User: The target is a bacterial flavin reductase-like domain protein: MIKPIDLDRAYRLLNIGATTLVSAAHEGDADIMAAAWATALDLTPCKATVVIDKSHYTRKLIEKSGFFALMIPTAAIAPIVMNLGTVSKNDNPRKLEECGTCLVTLPEYDMPLLEGCAAWIVFRVVPELHNQEAYDLFIGEAVAAFADDRVFVNGRWNFEEAPDDLRTLHYVAGGHFYTIGDALEVPASA
The starting binder, a 65-residue minibinder, is: MRRYSLAYLMEAIREELPGEGYSDLAVAVMAHELQKLAIENGLEPEQFPPAIKYIKKLVKRVVRR

A model of the two together, with the target as the first chain:
């Protein structure tokens, strides 16, 4: 079941190091791209960074709307993730339809959310114009979060009881992914 | 002021929209919106059905073929 996540715990959704998708929309236009360099920045309030090159269509939407979402895809949608990472809306206005996306819009923020992800976090951009211009780095403060309780259980990622196709993706190159592996436990006082 | 839990609101949405094919993500998004509307407008449960109908117009869903 998809559940809302308390914003005090939302940073944990990024602490898995998964391949991440960026969603943005503005005035009826929308885009989703794959991002390799997205990570948590702060706990409370939850903040994240993402690096988005100036050439990306998605970045134009973020700059206009002041919002973006980070989404954690599962193995079940790996082909969609691959398509989103290789097709540019600069070149194909029908990118989202042709990549096979199924979207649910969160109306409060006009934010498209992709079906088949394990987690979704919506961010308001924290304006840091030097970082954006010099380093293509966006900082966001979380305003909403959701996760699949089959793999995010009691505020933690847990894949032990879930179907394998709900495991997160970790992109290497050339269409090659690893999925998240089995848990390794380190005792607190060994 | 009462704040309805999102789990309660998700159940209310499922009861109002049975068999309409909304995904769990769509229901969770609708519950988020319903909670916001309920807080902002002081909605009581008797007012949820028309609010849910309004909200479903705003939320795109997977269209089954």
Where do they meet?

Model: The binder's second helix lies across target strands bearing Ile2, Val104, Leu106, Leu113, Trp120 and Phe146, flanked by acidic Glu108 and Glu115. Every structure and binding effect here is a model's prediction, untested by experiment.

User: Binder Leu25 sits against target Ile2, Val104, Leu113, Glu115 and Trp120, while binder Val62 grazes Cys102. What does L25M/V62I do to binding?

Model: It weakens predicted binding, so the start remains the baseline. Ile62 pairs backbones with target Leu103, but Met25 loses Ile2. Methionine may fit less snugly, though either substitution could be responsible.

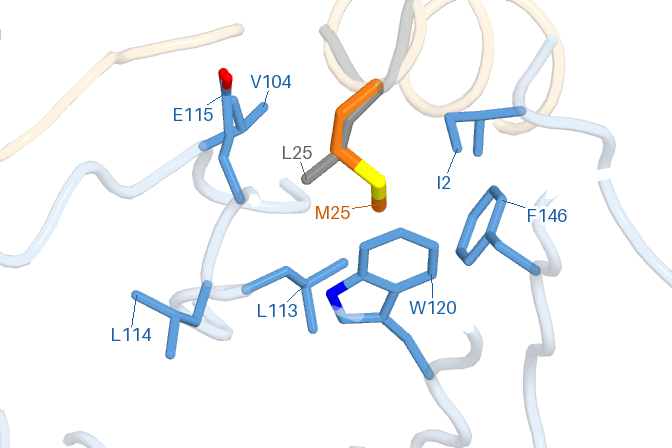
L25M near target Ile2, Val104 and Trp120, with the old side chain gray, the new orange and target residues blue. The close-ups each come from a single predicted structure, whose polar contacts are dashed; the text follows the consensus of the predictions, so the two can differ.

User: Binder Arg14 brushes target Met1; His32 touches Leu106 and Phe146 and hydrogen-bonds to Glu108. Rate R14Y/H32K: helps, hurts or neutral?

Model: Hurts, by prediction. Tyr14 makes no lasting contact. Lys32 touches target Ala144 and Phe146 but gives up Leu106 and Glu108, which may explain the loss.

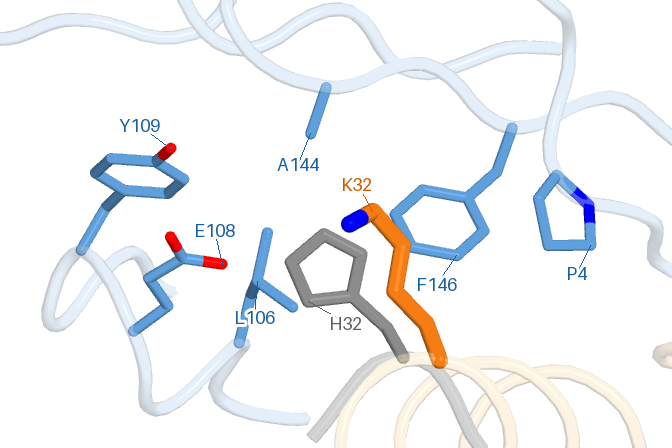
H32K near target Leu106, Glu108 and Phe146.

User: Leu6, in the binder's first helix, touches target Pro4. Does L6D strengthen, weaken or preserve binding, by your best estimate?

Model: Strengthens, by this estimate, and it becomes the baseline. Binder Asp6 still touches Pro4, so the contacts don't explain the gain.

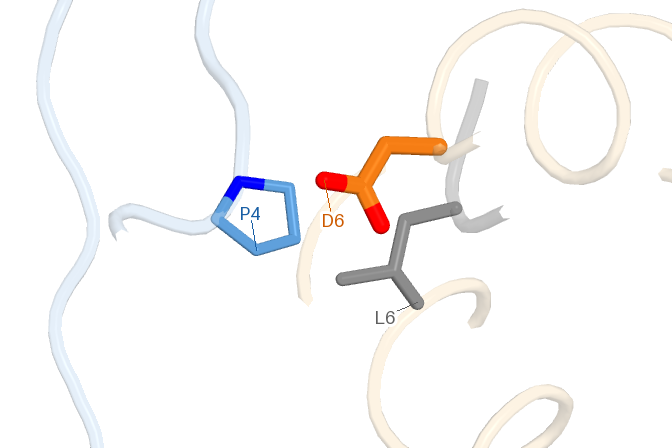
L6D beside target Pro4.

User: Binder Ala26 meets target Val104; Val29 meets Val104, Leu106 and Phe146. What does A26E/V29G do?

Model: It greatly weakens predicted binding. Glu26 keeps Val104, but Gly29 hardly reaches Leu106 and Phe146, and two hydrogen bonds to target Glu108 disappear. Glycine probably leaves a cavity and loosens the helix, though the added charge may contribute.

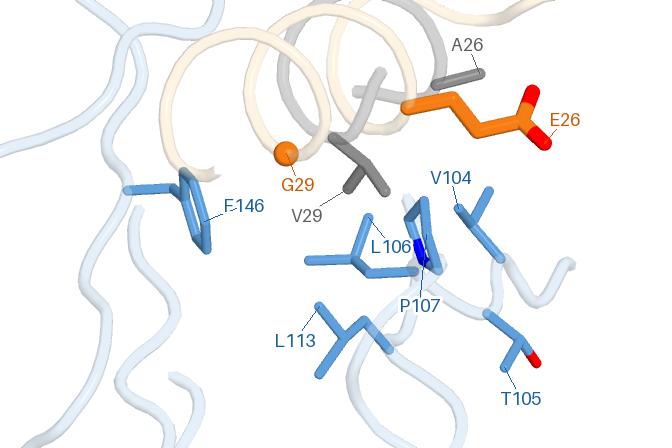
A26E/V29G near target Val104, Leu106 and Phe146.

User: Binder Leu25 occupies the pocket around target Val104 and Trp120. How would you rate L25F?

Model: It hurts badly, in the model. Phe25 keeps leucine's partners and adds target Phe146, but binder Ala28 loses Phe146 and His32 loses Leu106 and Glu108. The ring seems to push the helix out of place.

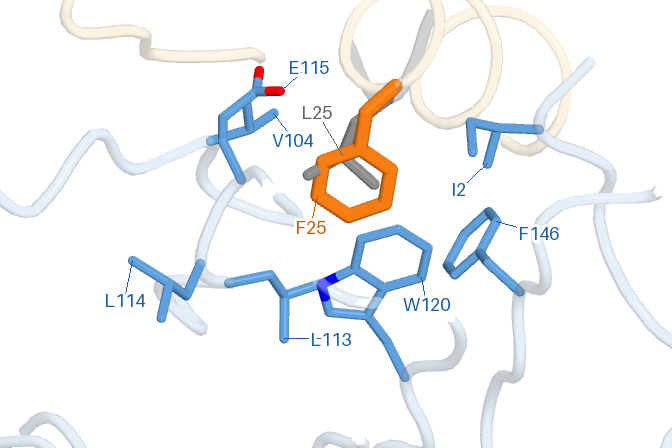
L25F among target Val104, Trp120 and Phe146.

User: Binder Lys60 and Val62 form a strand, pairing backbones with target Thr105 and Leu103. With the pocket leucine changed too, what is your estimate for L25F/K60I/V62M?

Model: Much weaker, by this estimate. The binder shifts, both pairings break, and binder Val59 takes over Thr105. Phe25 retains the pocket contacts, but its bulk may suffice to explain the drop.

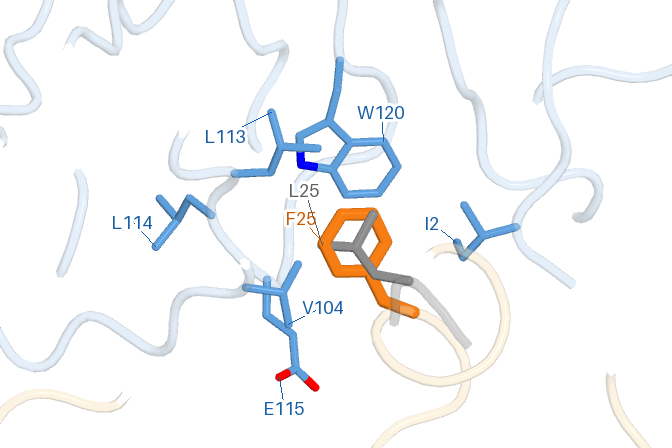
L25F among target Ile2, Val104 and Trp120.

User: What does L25Y alone do, replacing the leucine in that same pocket?

Model: It sharply weakens predicted binding, and no reliable pose emerges. A bulky ring with a hydroxyl probably suits this largely oily pocket poorly.

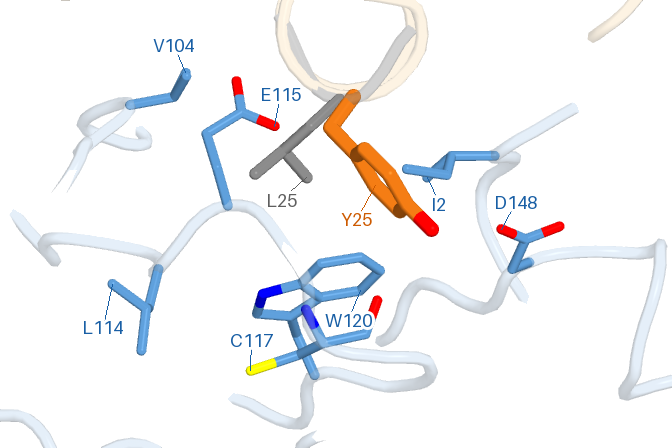
L25Y overlaid on the baseline pose, near target Val104, Glu115 and Trp120.

User: Binder His32 touches target Leu106, Glu108 and Phe146. Rate H32L.

Model: Hurts, by prediction. Leu32 keeps only Phe146. It cannot replace the hydrogen bond to Glu108, which may be part of the cost.

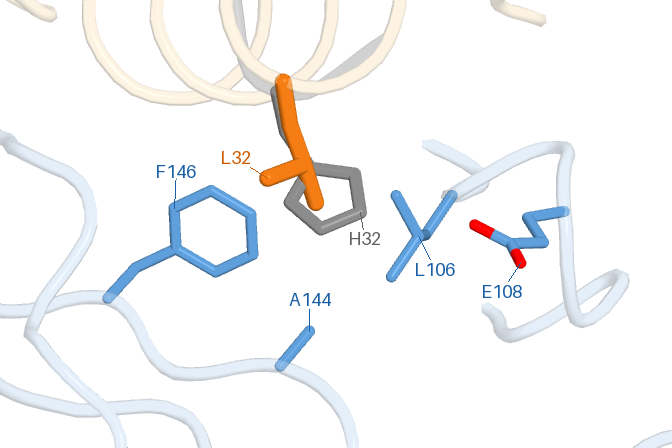
H32L near target Leu106, Glu108 and Phe146.

User: Binder Asp6 touches target Pro4, Asp24 touches Ile2, and Arg61 skims Leu103 and Val104. Your estimate for D6N/D24L/R61F?

Model: Much weaker, by this estimate. Asn6 and Leu24 keep those partners, Phe61 settles against Val104, and binder Val63 loses Cys102. Such modest contact changes leave the large drop unexplained.

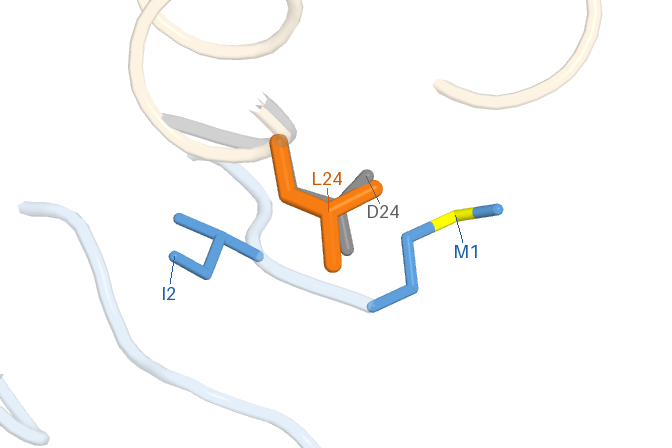
D24L beside target Met1 and Ile2.

User: Leu58, in the binder's third helix, rests on target Pro107. What does L58F do?

Model: Nothing notable; predicted binding holds steady and the baseline stays. Phe58 also rests on Pro107, suggesting room for either side chain.

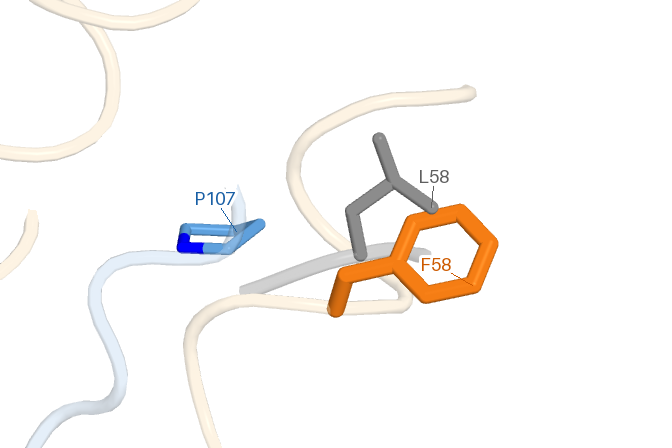
L58F beside target Pro107.

User: Rate H32W/R61I, where the binder's histidine touches target Leu106, Glu108 and Phe146 and its arginine skims Leu103 and Val104.

Model: Helps, by prediction, and both substitutions join the baseline. Trp32 covers those three partners plus target Pro4, Tyr109 and Ala144, while Ile61 remains peripheral. The broad ring plausibly buries more surface, but its contribution isn't isolated.

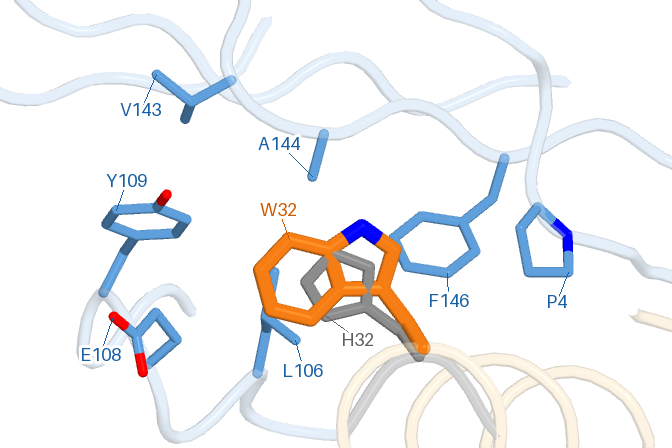
H32W among target Pro4, Leu106, Tyr109 and Phe146.

User: Binder Val29 nestles against target Val104, Leu106 and Phe146. Your estimate for V29R?

Model: Far weaker, by this estimate, with no dependable pose. A long, charged side chain probably cannot be buried in this hydrophobic patch.

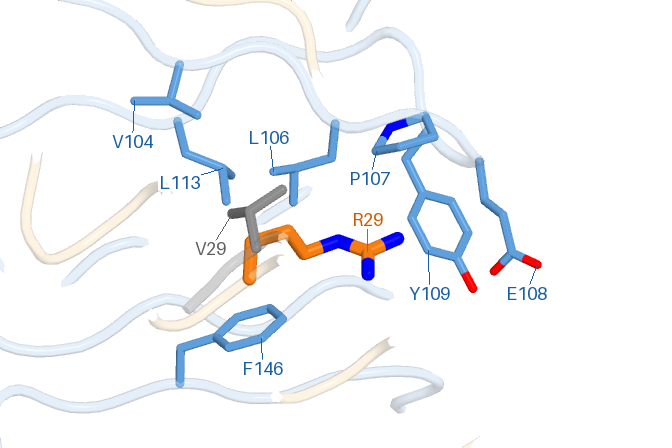
V29R near target Val104, Leu106 and Phe146.

User: Binder Lys36 forms a salt bridge with target Glu108, Val62 pairs with Leu103, and Val63 touches Cys102. What does K36R/V62T/V63P do?

Model: It strengthens predicted binding and becomes the baseline. All three interactions persist. Threonine suits strands and proline may stiffen the tail, but the contacts single out no cause.

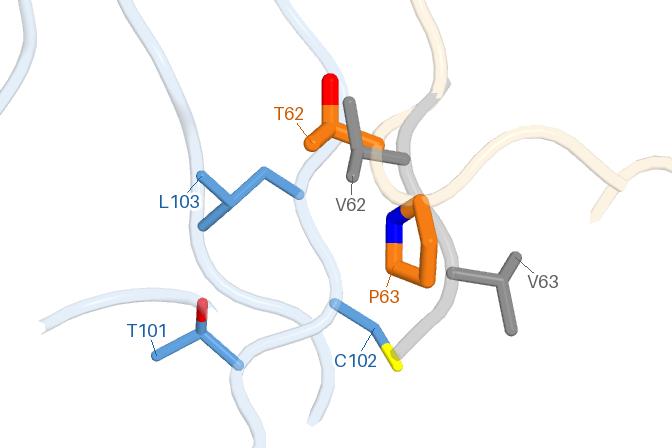
V62T/V63P along target Thr101, Cys102 and Leu103.

User: Binder Ala7 has no regular partner, Met10 touches target Lys3, and Trp32 spans the patch around Phe146. Rate A7D/M10Q/W32A.

Model: Neutral, by prediction, so the baseline stays. Ala32 keeps only Phe146, but Asp7 forms a salt bridge with target Lys3, and Gln10 touches Met1 and hydrogen-bonds to Ile2's backbone. These gains may offset the missing ring.

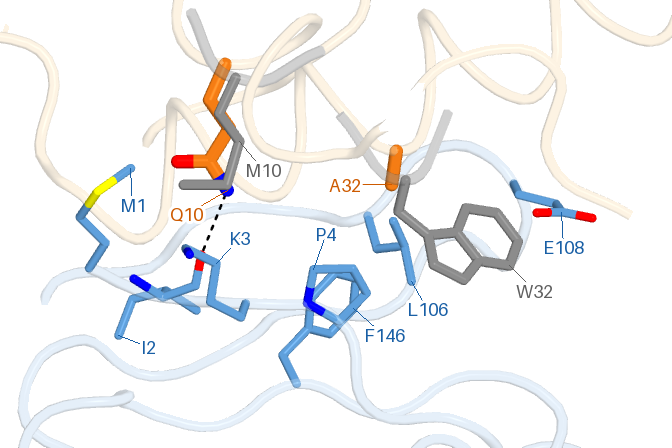
M10Q and W32A near target Met1, Ile2 and Phe146.

User: Binder Ala26 and Val29 share target Val104, with the valine also reaching Leu106 and Phe146. Your estimate for A26N/V29A?

Model: Much weaker, by this estimate. Asn26 keeps Val104, while Ala29 retains only Leu106. Alanine probably underfills the space, though asparagine, a poor helix former, may share responsibility.

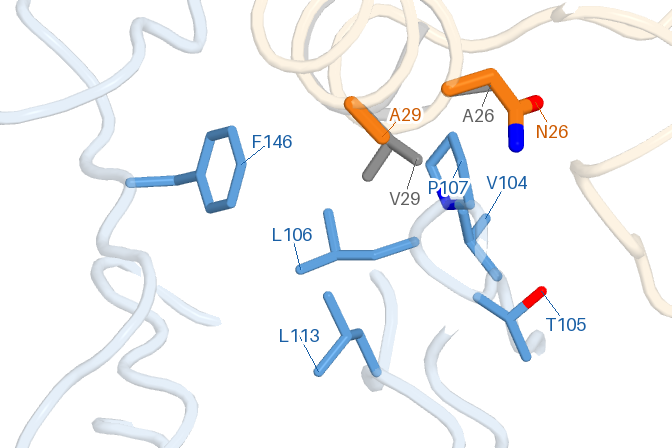
A26N/V29A near target Val104, Leu106 and Phe146.

User: Binder Pro63 rests against target Cys102. What does P63E do?

Model: It weakens predicted binding. Glu63 only grazes Cys102, suggesting that a compact, nonpolar residue sits better here.

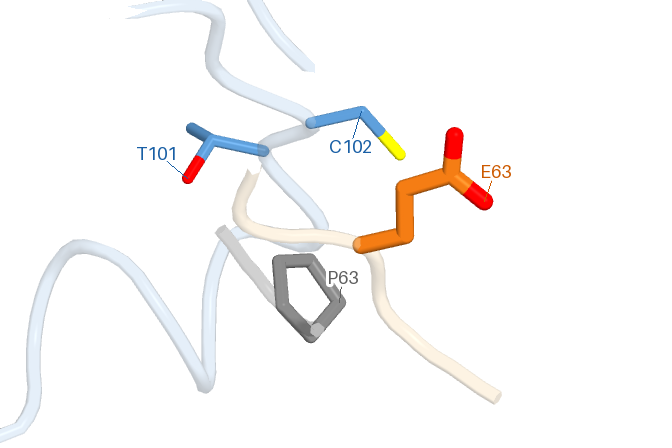
P63E beside target Thr101 and Cys102.

User: Binder Leu25 fills the pocket by target Trp120, and Lys60 pairs with Thr105. Rate L25H/K60Y.

Model: It hurts badly, in the model, leaving no trustworthy pose. A polar ring probably mismatches the pocket, though Tyr60 could contribute.

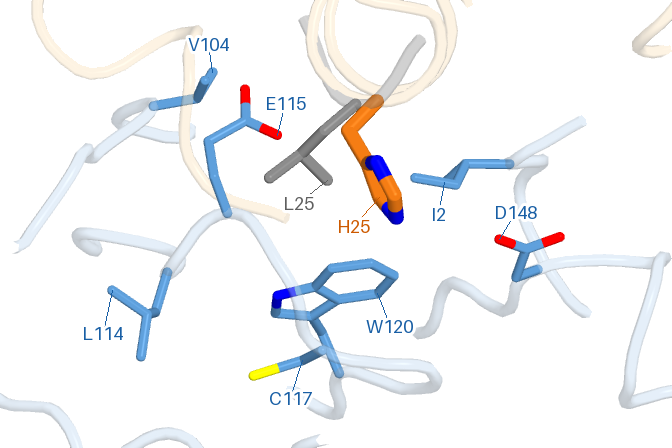
L25H overlaid on the baseline pose, near target Val104, Glu115 and Trp120.

User: And your estimate for K60Y alone, replacing the lysine paired with target Thr105?

Model: Weaker, by this estimate. Tyr60 loses that backbone bond and just brushes Val104, while binder Pro63 leaves Cys102, perhaps because the strand is displaced. This smaller drop implicates His25 in the previous step.

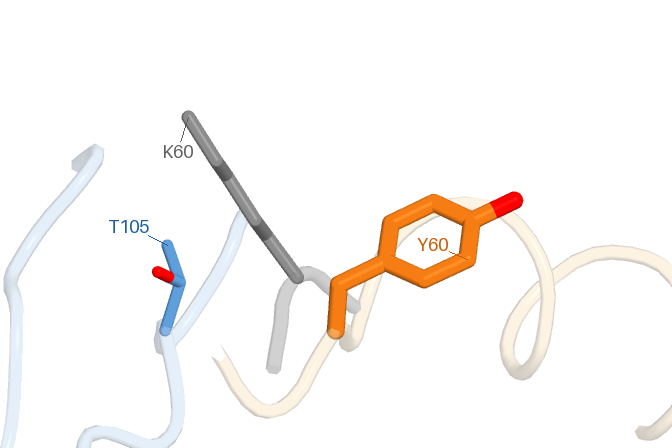
K60Y beside target Thr105.

User: Which design comes out best?

Model: The one carrying L6D/H32W/K36R/R61I/V62T/V63P, predicted to bind far better than the start, with a confidently modelled interface: MRRYSDAYLMEAIREELPGEGYSDLAVAVMAWELQRLAIENGLEPEQFPPAIKYIKKLVKITPRR

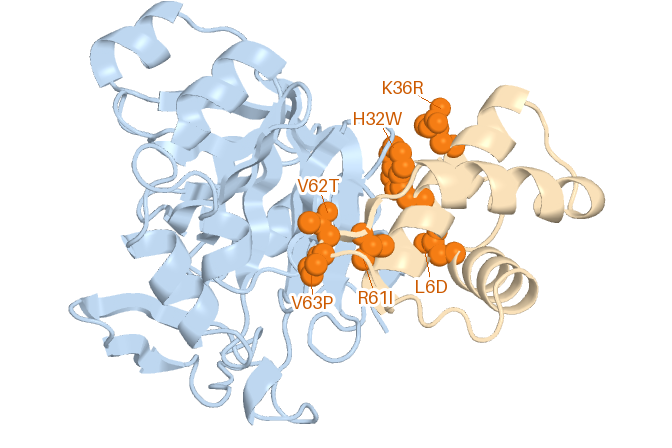
The final complex, with the target pale blue, the binder pale orange and substituted side chains as orange spheres.

User: What does this target want from a binder?

Model: The predictions favor a helix anchored by well-fitted aliphatic side chains: Leu25 in the target's pocket around Val104 and Trp120, and Val29 against Val104, Leu106 and Phe146. They disfavor rings at binder position 25 and arginine at 29. Shrinking Val29 also fares badly, though only in combinations that replace Ala26.

At binder position 32, the best design has tryptophan covering the patch around target Phe146. Leucine falls short of histidine, while alanine is tolerated alongside new polar contacts in the first helix.

Around this core, the predictions favor binder Asp6, a positive residue at 36 facing target Glu108, and a strand pairing Lys60 and Thr62 with target Thr105 and Leu103, followed by Pro63 against Cys102. Binder position 58 accepts leucine or phenylalanine, but tyrosine at 60 and glutamate at 63 are best avoided.